# An antibody Fv against a KTSC domain-containing protein

The binder covers a surface of short strands and loops, where hydrophobic side chains lie beside a stretch rich in charged and polar ones. This surface belongs to a KTSC domain-containing protein from a Verrucomicrobiota bacterium, and the sequence may be just one domain of it.

Target: MNMYAHPVKLAAVDAEMFESVGYVDGSRSLFIKFRNAPALCFEKVPRFRYQGLLAAPRKDAYYKTFIKDQFIAKAVEFPAAG

Starting Fv: VH: EVQLQQSGPELVQPGASVKISCKTSGYDFTSHYMHWVKQSHGKSLEWIGGIYPRNGDTSYKQSFKDKATLTVDKSSSTAYMELNSLTSEDSAVYYCATWNTTYWGQGTLVTVSA VL: DILLTQSPAILSVSPGERVSFSCRASQSIGFNLHWFQQRINGSPRLLIEYVAIRESGIPSRFSGSGSGTDFTLTINSVESEDIADYYCQQRDDISMTFGSGTKLEIK

The predicted pose of the binder on its target:
């Protein structure tokens, strides 16, 4: 079971299900921090999907349509912000 | 919308084999594992195995390795599970489910009559 | 193999009451614990994934908590439609395990 514990810059977003998202180009990893829940790392996500999520007027719907059922996810822990 | 439609119920004799189908639609079938789960009457859910349709790679729970065979037909987006050498212990409902277990087929009842 | 132990086997409560379902893993599974509802004659329905992430369409009265080995599903005000069996599941990249289930009855 893979746990990601490394610094990833997350951008705050206006969504009901999640509070912030981040992307790492090298690994093609999309990180989503859900409200009152663990963060998930989605694997092999093209950058345009991350950009689309940021640009979407209804981010929860974008996530459900283009992310949730399209890419494998793993739970991750982030260090506490210092 | 994602749909998983399974073949109908089977009534079979001990020693026979049965092949259950799971036709999928609404997502990219070849890019995601498909899983199979057994549920005996009044009992919990038991994972049987999974298959990656793009290349046919399979993984099985050890207890099902010699019982179940998973295959796919990519052209019809259909997954199959064959159960061999049936006994009364194989009587159960069998489900197919997507890799994230968000979507499940309706179940296929297999009854092995003595 | 990872074992998931659910307790109790049966919960019997009145409408409007809070109920909690327990799931215990034989070894640490981090946050990789998911909850399902199964009504009579129905397929399993994913309620919550990764401990606390509610699936689309699941009422807010359902919540989950825990990490490591001890996990809880809570319905903060039980409704008659919640009559079902409830299962916990762990999964990694290619395998999964389900708990034995807890039956919810409403009296």
């Amino acid at each position: 079971m893979n746990m990601y514990a490394h610094p990833v810059k997350l951008a705050a977003v206006d969504a009901e299900m999640f509070e912030s998202v981040g992307y790492v180009d090298g690994s093609r990893s999309l990180f989503i921090k859900f409200r009152n829940a663990p963060a998930l790392c989605f694997e092999k996500v093209p950058r345009f999907r991350y950009q689309g999520l940021l640009a979407a007027p209804r981010k929860d719907a974008y996530y459900k349509t283009f992310i949730k059922d399209q890419f494998i996810a793993k739970a991750v822990e982030f260090p506490a912000a210092g | 919308e994602v749909q998983l439609q399974q073949s109908g119920p089977e009534l079979v004799q001990p020693g026979a084999s049965v092949k259950i189908s799971c036709k999928t639609s609404g997502y990219d079938f070849t890019s995601h594992y498909m899983h199979w789960v057994k549920q005996s009457h009044g009992k919990s859910l038991e994972w049987i195995g999974g298959i990656y349709p793009r290349n046919g790679d399979t993984s099985y729970k050890q207890s099902f390795k010699d019982k179940a065979t998973l295959t796919v037909d990519k052209s019809s987006s259909t997954a199959y599970m064959e159960l061999n050498s049936l006994t009364s212990e194989d009587s159960a409902v069998y489900y197919c489910a997507t890799w994230n277990t968000t979507y499940w087929g309706q179940g296929t009842l297999v009854t092995v009559s003595a | 193999d990872i074992l998931l132990t659910q307790s109790p086997a049966i919960l019997s409560v009145s409408p409007g009451e809070r109920v909690s379902f327990s799931c215990r893993a034989s070894q640490s599974i981090g946050f990789n614990l998911h909850w399902f509802q199964q009504r009579i004659n129905g397929s399993p329905r994913l309620l919550i994934e990764y401990v606390a992430i509610r699936e689309s369409g699941i009422p807010s009265r359902f919540s989950g908590s825990g990490s490591g080995t001890d996990f809880t599903l809570t319905i903060n005000s039980v409704e008659s439609e919640d009559i079902a069996d409830y299962y916990c599941q762990q999964r990694d990249d290619i395998s999964m395990t389900f708990g034995s289930g807890t039956k919810l009855e409403i009296k």

All structures and outcomes here are computed, not measured, with each change judged by how a structure-predicting model scores the interface. Binder residues are labelled heavy-chain or light-chain and numbered sequentially along each chain; unlabelled residues are the target's. Each variant is made from and compared with the working design, the best so far.

## 1. Heavy-chain N100K, light-chain A52I

Q: Heavy-chain N100, in CDR-H3, hydrogen-bonds to D69, and light-chain A52, in CDR-L2, touches A37. What does N100K/A52I do?

A: The predicted effect is neutral, so the starting design stays. The lysine only grazes K68 and D69, while the isoleucine adds contact with P38. Neighboring hydrogen bonds are both lost and gained, and these may cancel out.

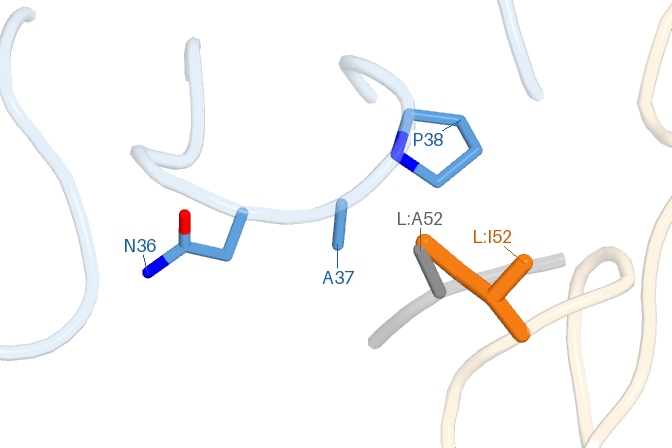
Light-chain A52I beside N36, A37 and P38, with the old side chain gray, the new one orange and target residues blue. The close-ups each come from a single predicted structure, whose polar contacts are dashed; a bond that most other predictions lack is treated as absent in the text.

## 2. Light-chain Y50F/D93E

Q: Light-chain Y50, in CDR-L2, rests against L40 and A75 and hydrogen-bonds to the A73 backbone. Light-chain D93, in CDR-L3, forms a salt bridge with K74. How does Y50F/D93E fare?

A: It is superior by the score and becomes the working design. The phenylalanine lies across L40, A73, K74 and A75. The glutamate gives up the salt bridge and touches I72, near the like-charged E43. Broader ring packing may outweigh the lost polar contacts, though neither substitution is isolated.

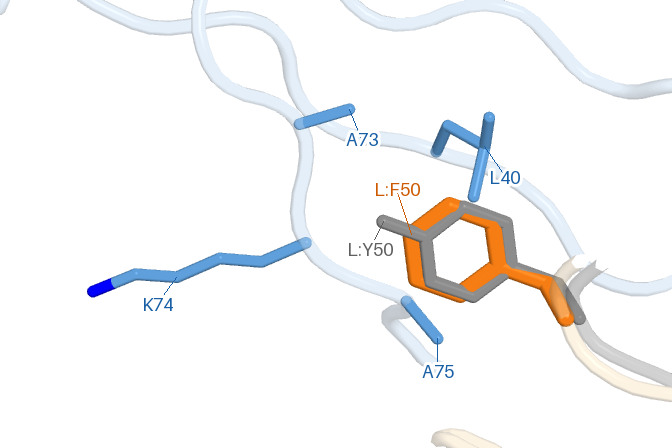
Light-chain Y50F with L40, A73, K74 and A75.

## 3. Heavy-chain N55D, light-chain F50Y

Q: Heavy-chain N55, in CDR-H2, has no lasting target contact, while light-chain F50 covers L40 and A73 through A75. What follows from N55D/F50Y?

A: The predicted effect is negative, and both are dropped. The aspartate stays clear of the target. The tyrosine regains its backbone bond but loses K74, and a salt bridge from light-chain E49 to K68 disappears. This suggests that the patch prefers a ring without a hydroxyl, although the added charge could also matter.

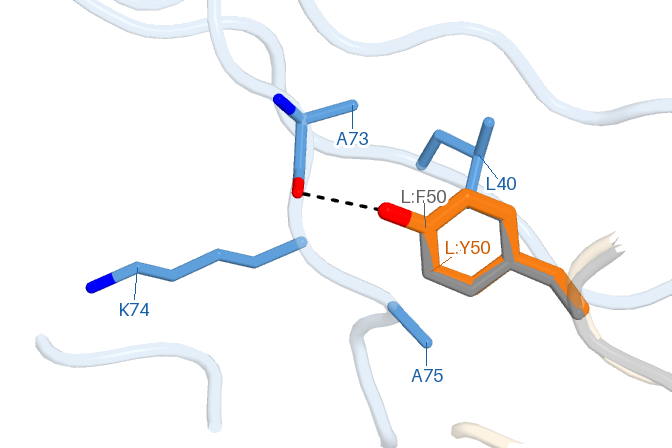
Light-chain F50Y with L40, A73, K74 and A75.

## 4. Light-chain F31I/E55I

Q: Light-chain F31, in CDR-L1, contacts P38, A75 and E77. Light-chain E55, in CDR-L2, pairs with the charge of K68. What happens with F31I/E55I?

A: The variant is far inferior by the score and is discarded. The model cannot place it reliably. Losing the ring, the salt bridge or both could be responsible.

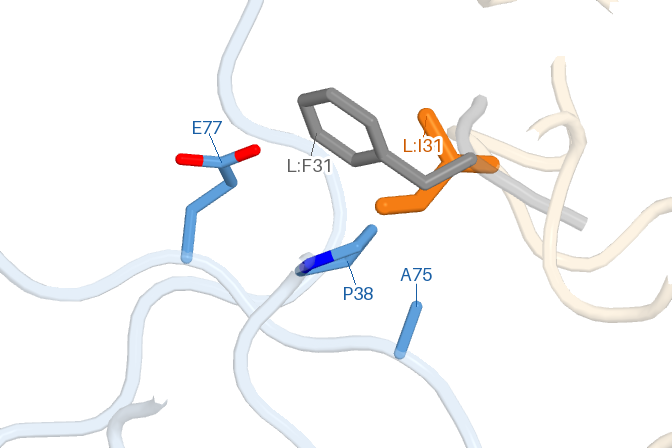
Light-chain F31I with P38, A75 and E77.

## 5. Heavy-chain H32K

Q: Heavy-chain H32, in CDR-H1, leans on Q70 and hydrogen-bonds to its backbone. How does H32K compare?

A: The score is essentially unchanged, and histidine stays. The lysine merely brushes D69 and Q70, so the histidine's contacts seem dispensable here.

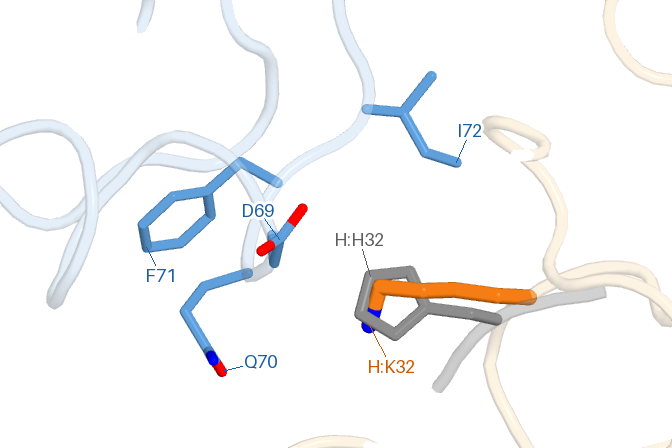
Heavy-chain H32K with D69, Q70, F71 and I72.

## 6. Heavy-chain N100I/Y103N

Q: Heavy-chain N100 and Y103, both in CDR-H3, hydrogen-bond to D69, and the tyrosine also lies against it. What does N100I/Y103N do?

A: Its predicted effect is negative, so neither is kept. The isoleucine just skims F71, the asparagine makes no lasting contact, and heavy-chain T102 loses its bond to K68. Stripping polar partners from these charged residues probably costs the interface, but the blame cannot be divided.

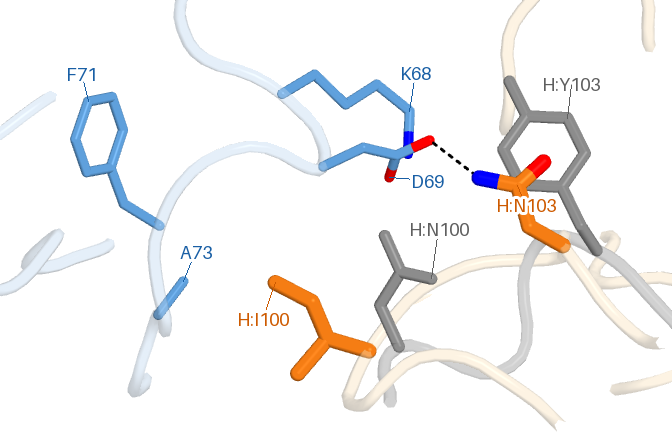
Heavy-chain N100I/Y103N with K68, D69, F71 and A73.

## 7. Heavy-chain T102R

Q: Heavy-chain T102, in CDR-H3, hydrogen-bonds to K68. What is the effect of T102R?

A: Arginine is inferior by the score and is set aside. It forms a salt bridge with D69 but presses its positive charge close to K68, which loses its bridges to light-chain E49 and E55. The new ion pair apparently does not repay that disruption.

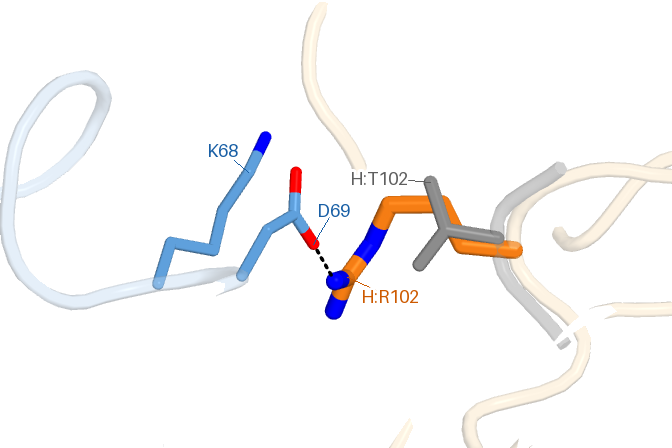
Heavy-chain T102R with K68 and D69.

## 8. Heavy-chain H32V, light-chain F31Y

Q: Heavy-chain H32 touches Q70 and bonds to its backbone, and light-chain F31 meets P38, A75 and E77. Where does H32V/F31Y land?

A: It comes out level with the working design, which stands. The valine touches Q70 without the hydrogen bond, and the tyrosine keeps P38 and E77. Elsewhere, contacts with D69 give way to backbone bonds at K68 and A75, perhaps an even exchange.

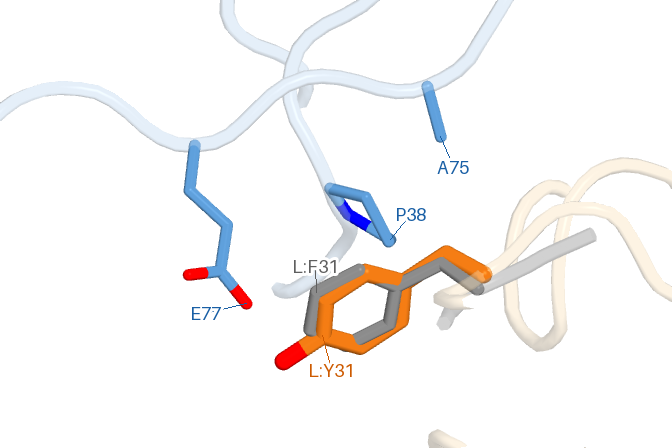
Light-chain F31Y with P38, A75 and E77.

## 9. Heavy-chain N100Y

Q: Heavy-chain N100 offers its amide to D69 in a hydrogen bond. How does N100Y fare?

A: The predicted effect is strongly negative, and asparagine remains. No dependable binding arrangement emerges. A large, rigid tyrosine may be hard to fit against this loop.

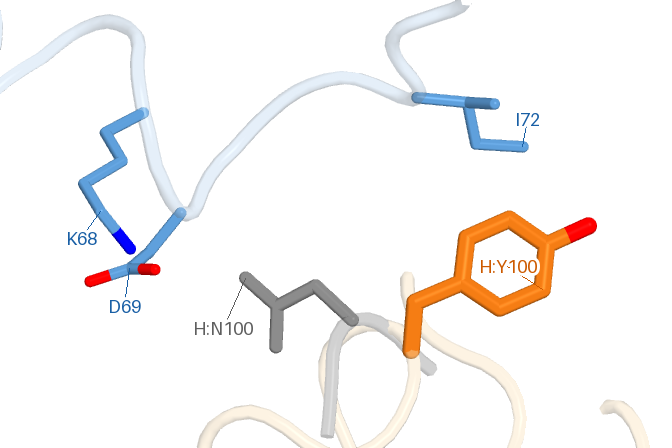
Heavy-chain N100Y laid onto the working design's pose, with K68, D69 and I72.

## 10. Light-chain S56L

Q: Light-chain S56, in CDR-L2, makes glancing contact with K64 in a target helix. What does S56L do?

A: It makes no appreciable difference to the score and is not adopted. The leucine reaches both M17 and K64, but extra packing at this apparent edge of the interface seems to count for little.

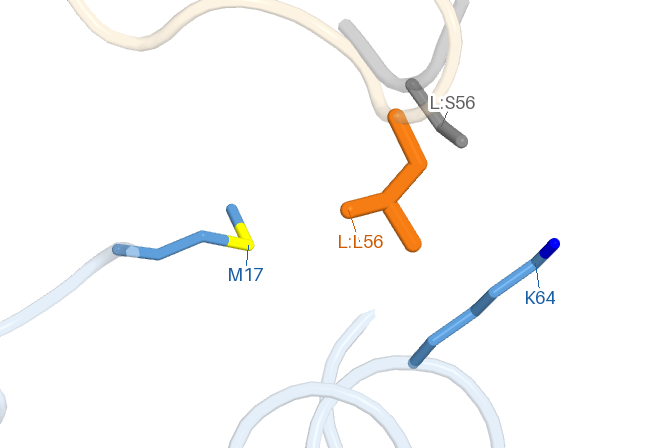
Light-chain S56L with M17 and K64.

## 11. Heavy-chain H32Y, light-chain N32L

Q: Heavy-chain H32 engages Q70 through packing and a backbone bond, while light-chain N32, in CDR-L1, lightly touches A75. What comes of H32Y/N32L?

A: By the score, the pair is far inferior, and it is dropped. Its placement is too uncertain to read contacts from. Tyrosine might crowd a site that accepts lysine and valine, or leucine might remove a useful polar group near the A75 backbone.

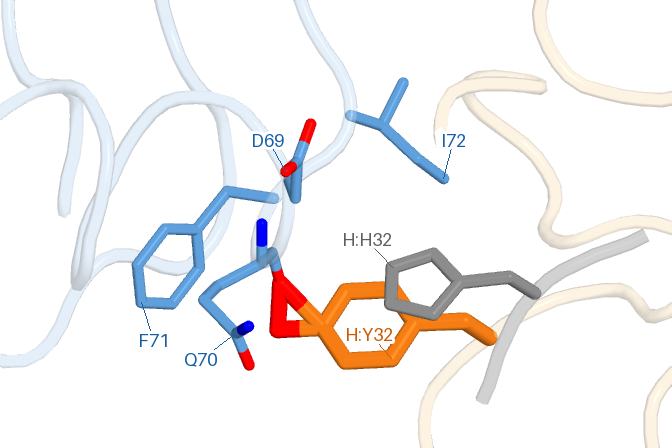
Heavy-chain H32Y with D69, Q70, F71 and I72.

## 12. Light-chain E55I

Q: Light-chain E55 forms a salt bridge with K68. What does E55I do alone?

A: The predicted effect is severely negative, so glutamate stays. The model finds no convincing complex, suggesting that K68 needs this acidic partner. The substitution could account for variant 4 by itself, leaving the effect of light-chain F31I unknown.

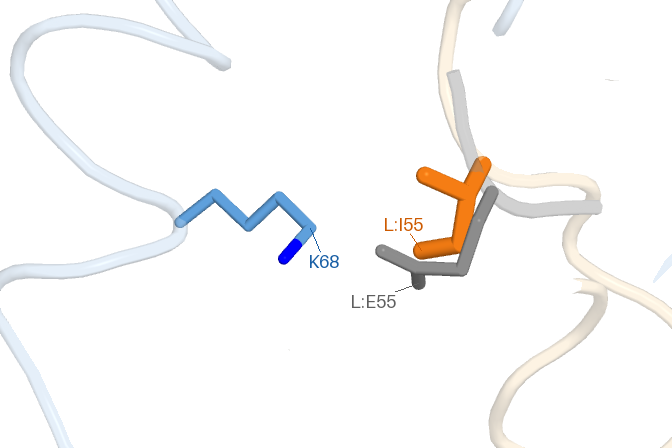
Light-chain E55I with K68.

## 13. Heavy-chain W99T

Q: Heavy-chain W99, in CDR-H3, rests against D69. How does W99T compare?

A: It is far superior by the score and becomes the working design. The threonine hydrogen-bonds to the D69 backbone and touches D69 and I72. Heavy-chain T98 gains a bond to D69, and heavy-chain H32 and Y33 reach D69 and I72 respectively. Heavy-chain N100 and Y103 lose their former bonds to D69. A compact polar side chain probably lets the heavy-chain loops settle more closely around the target.

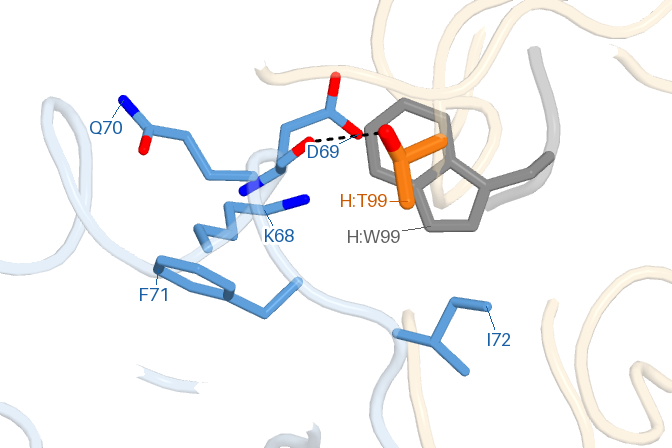
Heavy-chain W99T with K68, D69, Q70, F71 and I72.

## 14. Heavy-chain T99S

Q: Heavy-chain T99 bonds to the D69 backbone and contacts D69 and I72. What happens with T99S?

A: The predicted effect is sharply negative, and threonine is retained. The complex can no longer be modelled with confidence. Serine keeps the hydroxyl but lacks the methyl, which may supply packing or hold the hydroxyl in position.

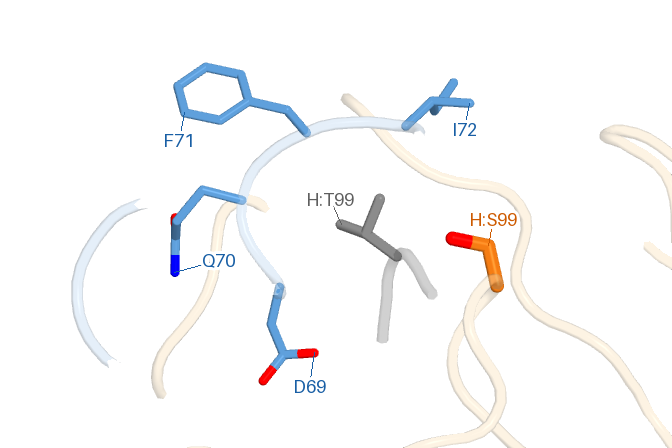
Heavy-chain T99S with D69, Q70, F71 and I72.

## 15. Heavy-chain T99V

Q: Heavy-chain T99 sits against D69 and I72, hydrogen-bonded to the D69 backbone. What does T99V do?

A: Valine is far inferior by the score and is rejected. It yields no trustworthy pose, although it resembles threonine in shape. Taken with serine, this suggests that the site needs both the hydroxyl and the branch.

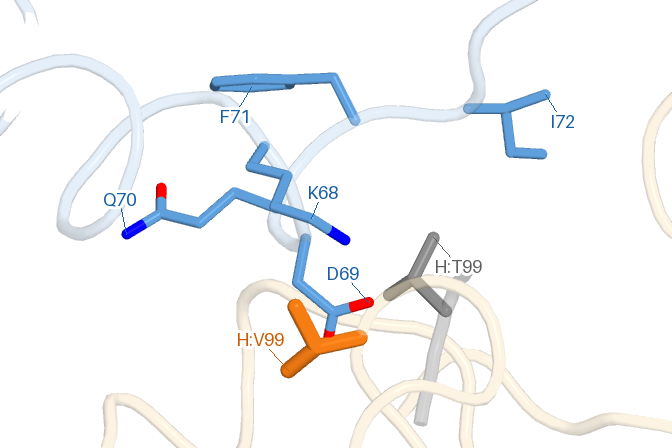
Heavy-chain T99V laid onto the working design's pose, with K68, D69, Q70, F71 and I72.

## 16. Light-chain F50I/E93M

Q: Light-chain F50 spans L40, A73, K74 and A75, and light-chain E93 sits near the like-charged E43. How does F50I/E93M fare?

A: The predicted effect is strongly negative, and both are discarded. With no reliable structure, the cause is uncertain. Isoleucine may fail to cover the patch as a flat ring does, but the methionine could also be responsible.

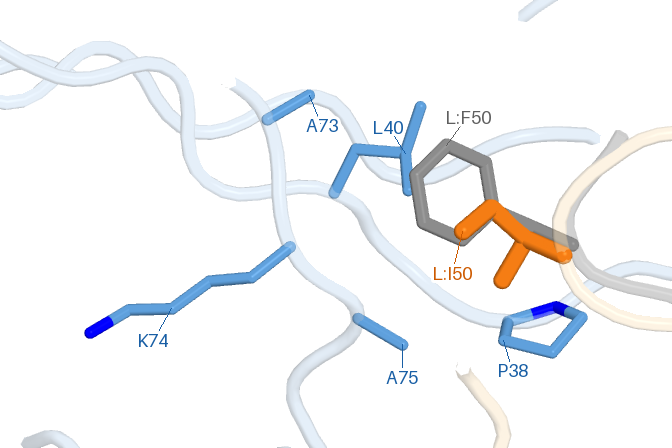
Light-chain F50I with P38, L40, A73, K74 and A75.

## 17. Heavy-chain N100H, light-chain A52Y

Q: Heavy-chain N100 now hydrogen-bonds to the K68 and F71 backbones, and through its own backbone to D69. Light-chain A52 touches A37. What does N100H/A52Y do?

A: The score holds about steady, and the working design is unchanged. Histidine preserves those bonds, and tyrosine adds P38. Heavy-chain H32 gains a bond to D69 while some packing elsewhere is lost, so the changes may balance.

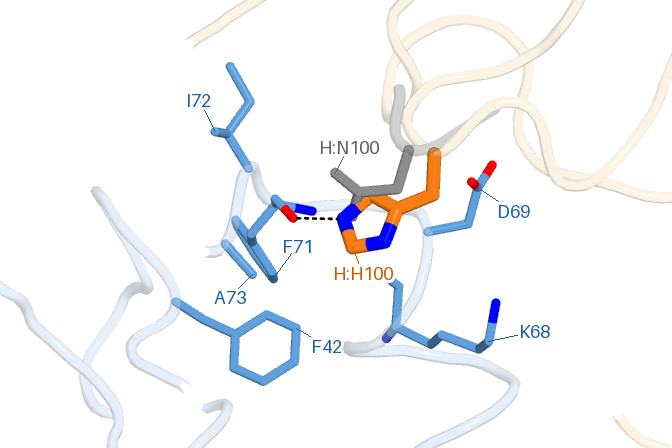
Heavy-chain N100H with F42, K68, D69, F71, I72 and A73.

## The resulting design

The best design carries heavy-chain W99T and light-chain Y50F/D93E. It is far superior to the start by the score, although its predicted interface is only moderately confident, and whether it really binds is unknown.

Final Fv: VH: EVQLQQSGPELVQPGASVKISCKTSGYDFTSHYMHWVKQSHGKSLEWIGGIYPRNGDTSYKQSFKDKATLTVDKSSSTAYMELNSLTSEDSAVYYCATTNTTYWGQGTLVTVSA VL: DILLTQSPAILSVSPGERVSFSCRASQSIGFNLHWFQQRINGSPRLLIEFVAIRESGIPSRFSGSGSGTDFTLTINSVESEDIADYYCQQRDEISMTFGSGTKLEIK

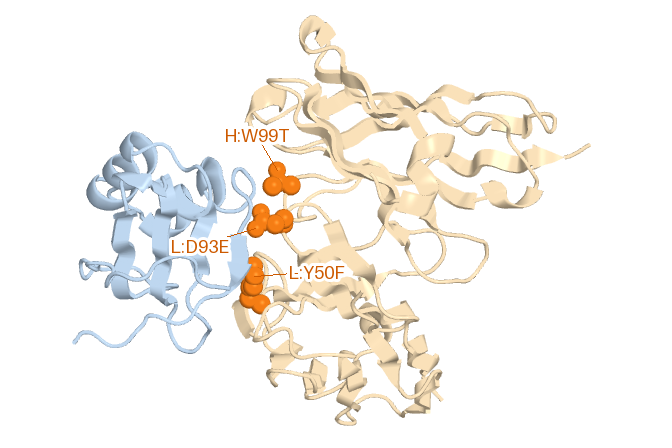
The final complex, with the target pale blue, the binder pale orange and the side chains that differ from the start as orange spheres.

## What this target wants from a binder

At the loop from K68 to I72, the predictions favor compact polar side chains. Heavy-chain 99 does best as threonine, with tryptophan, serine and valine all far behind. Heavy-chain T98, N100 and T102 complete the hydrogen-bond network. Histidine appears acceptable at heavy-chain 100, whereas tyrosine, tried before W99T, is strongly disfavored.

K68 is modelled with two acidic partners, light-chain E49 and E55. Keep the glutamate at light-chain 55 in particular, and avoid arginine nearby at heavy-chain 102.

Over L40 and A73 through A75, the predictions favor phenylalanine at light-chain 50, though it was only ever changed alongside another residue. Light-chain I53 covers F34, A37 and L40 but was never varied, and the contribution of light-chain E93 is unresolved.

Larger side chains at light-chain 52 and 56 add contacts without a predicted gain. The predictions favor a close polar fit around D69, a paired charge at K68 and a flat ring over the neighboring strands.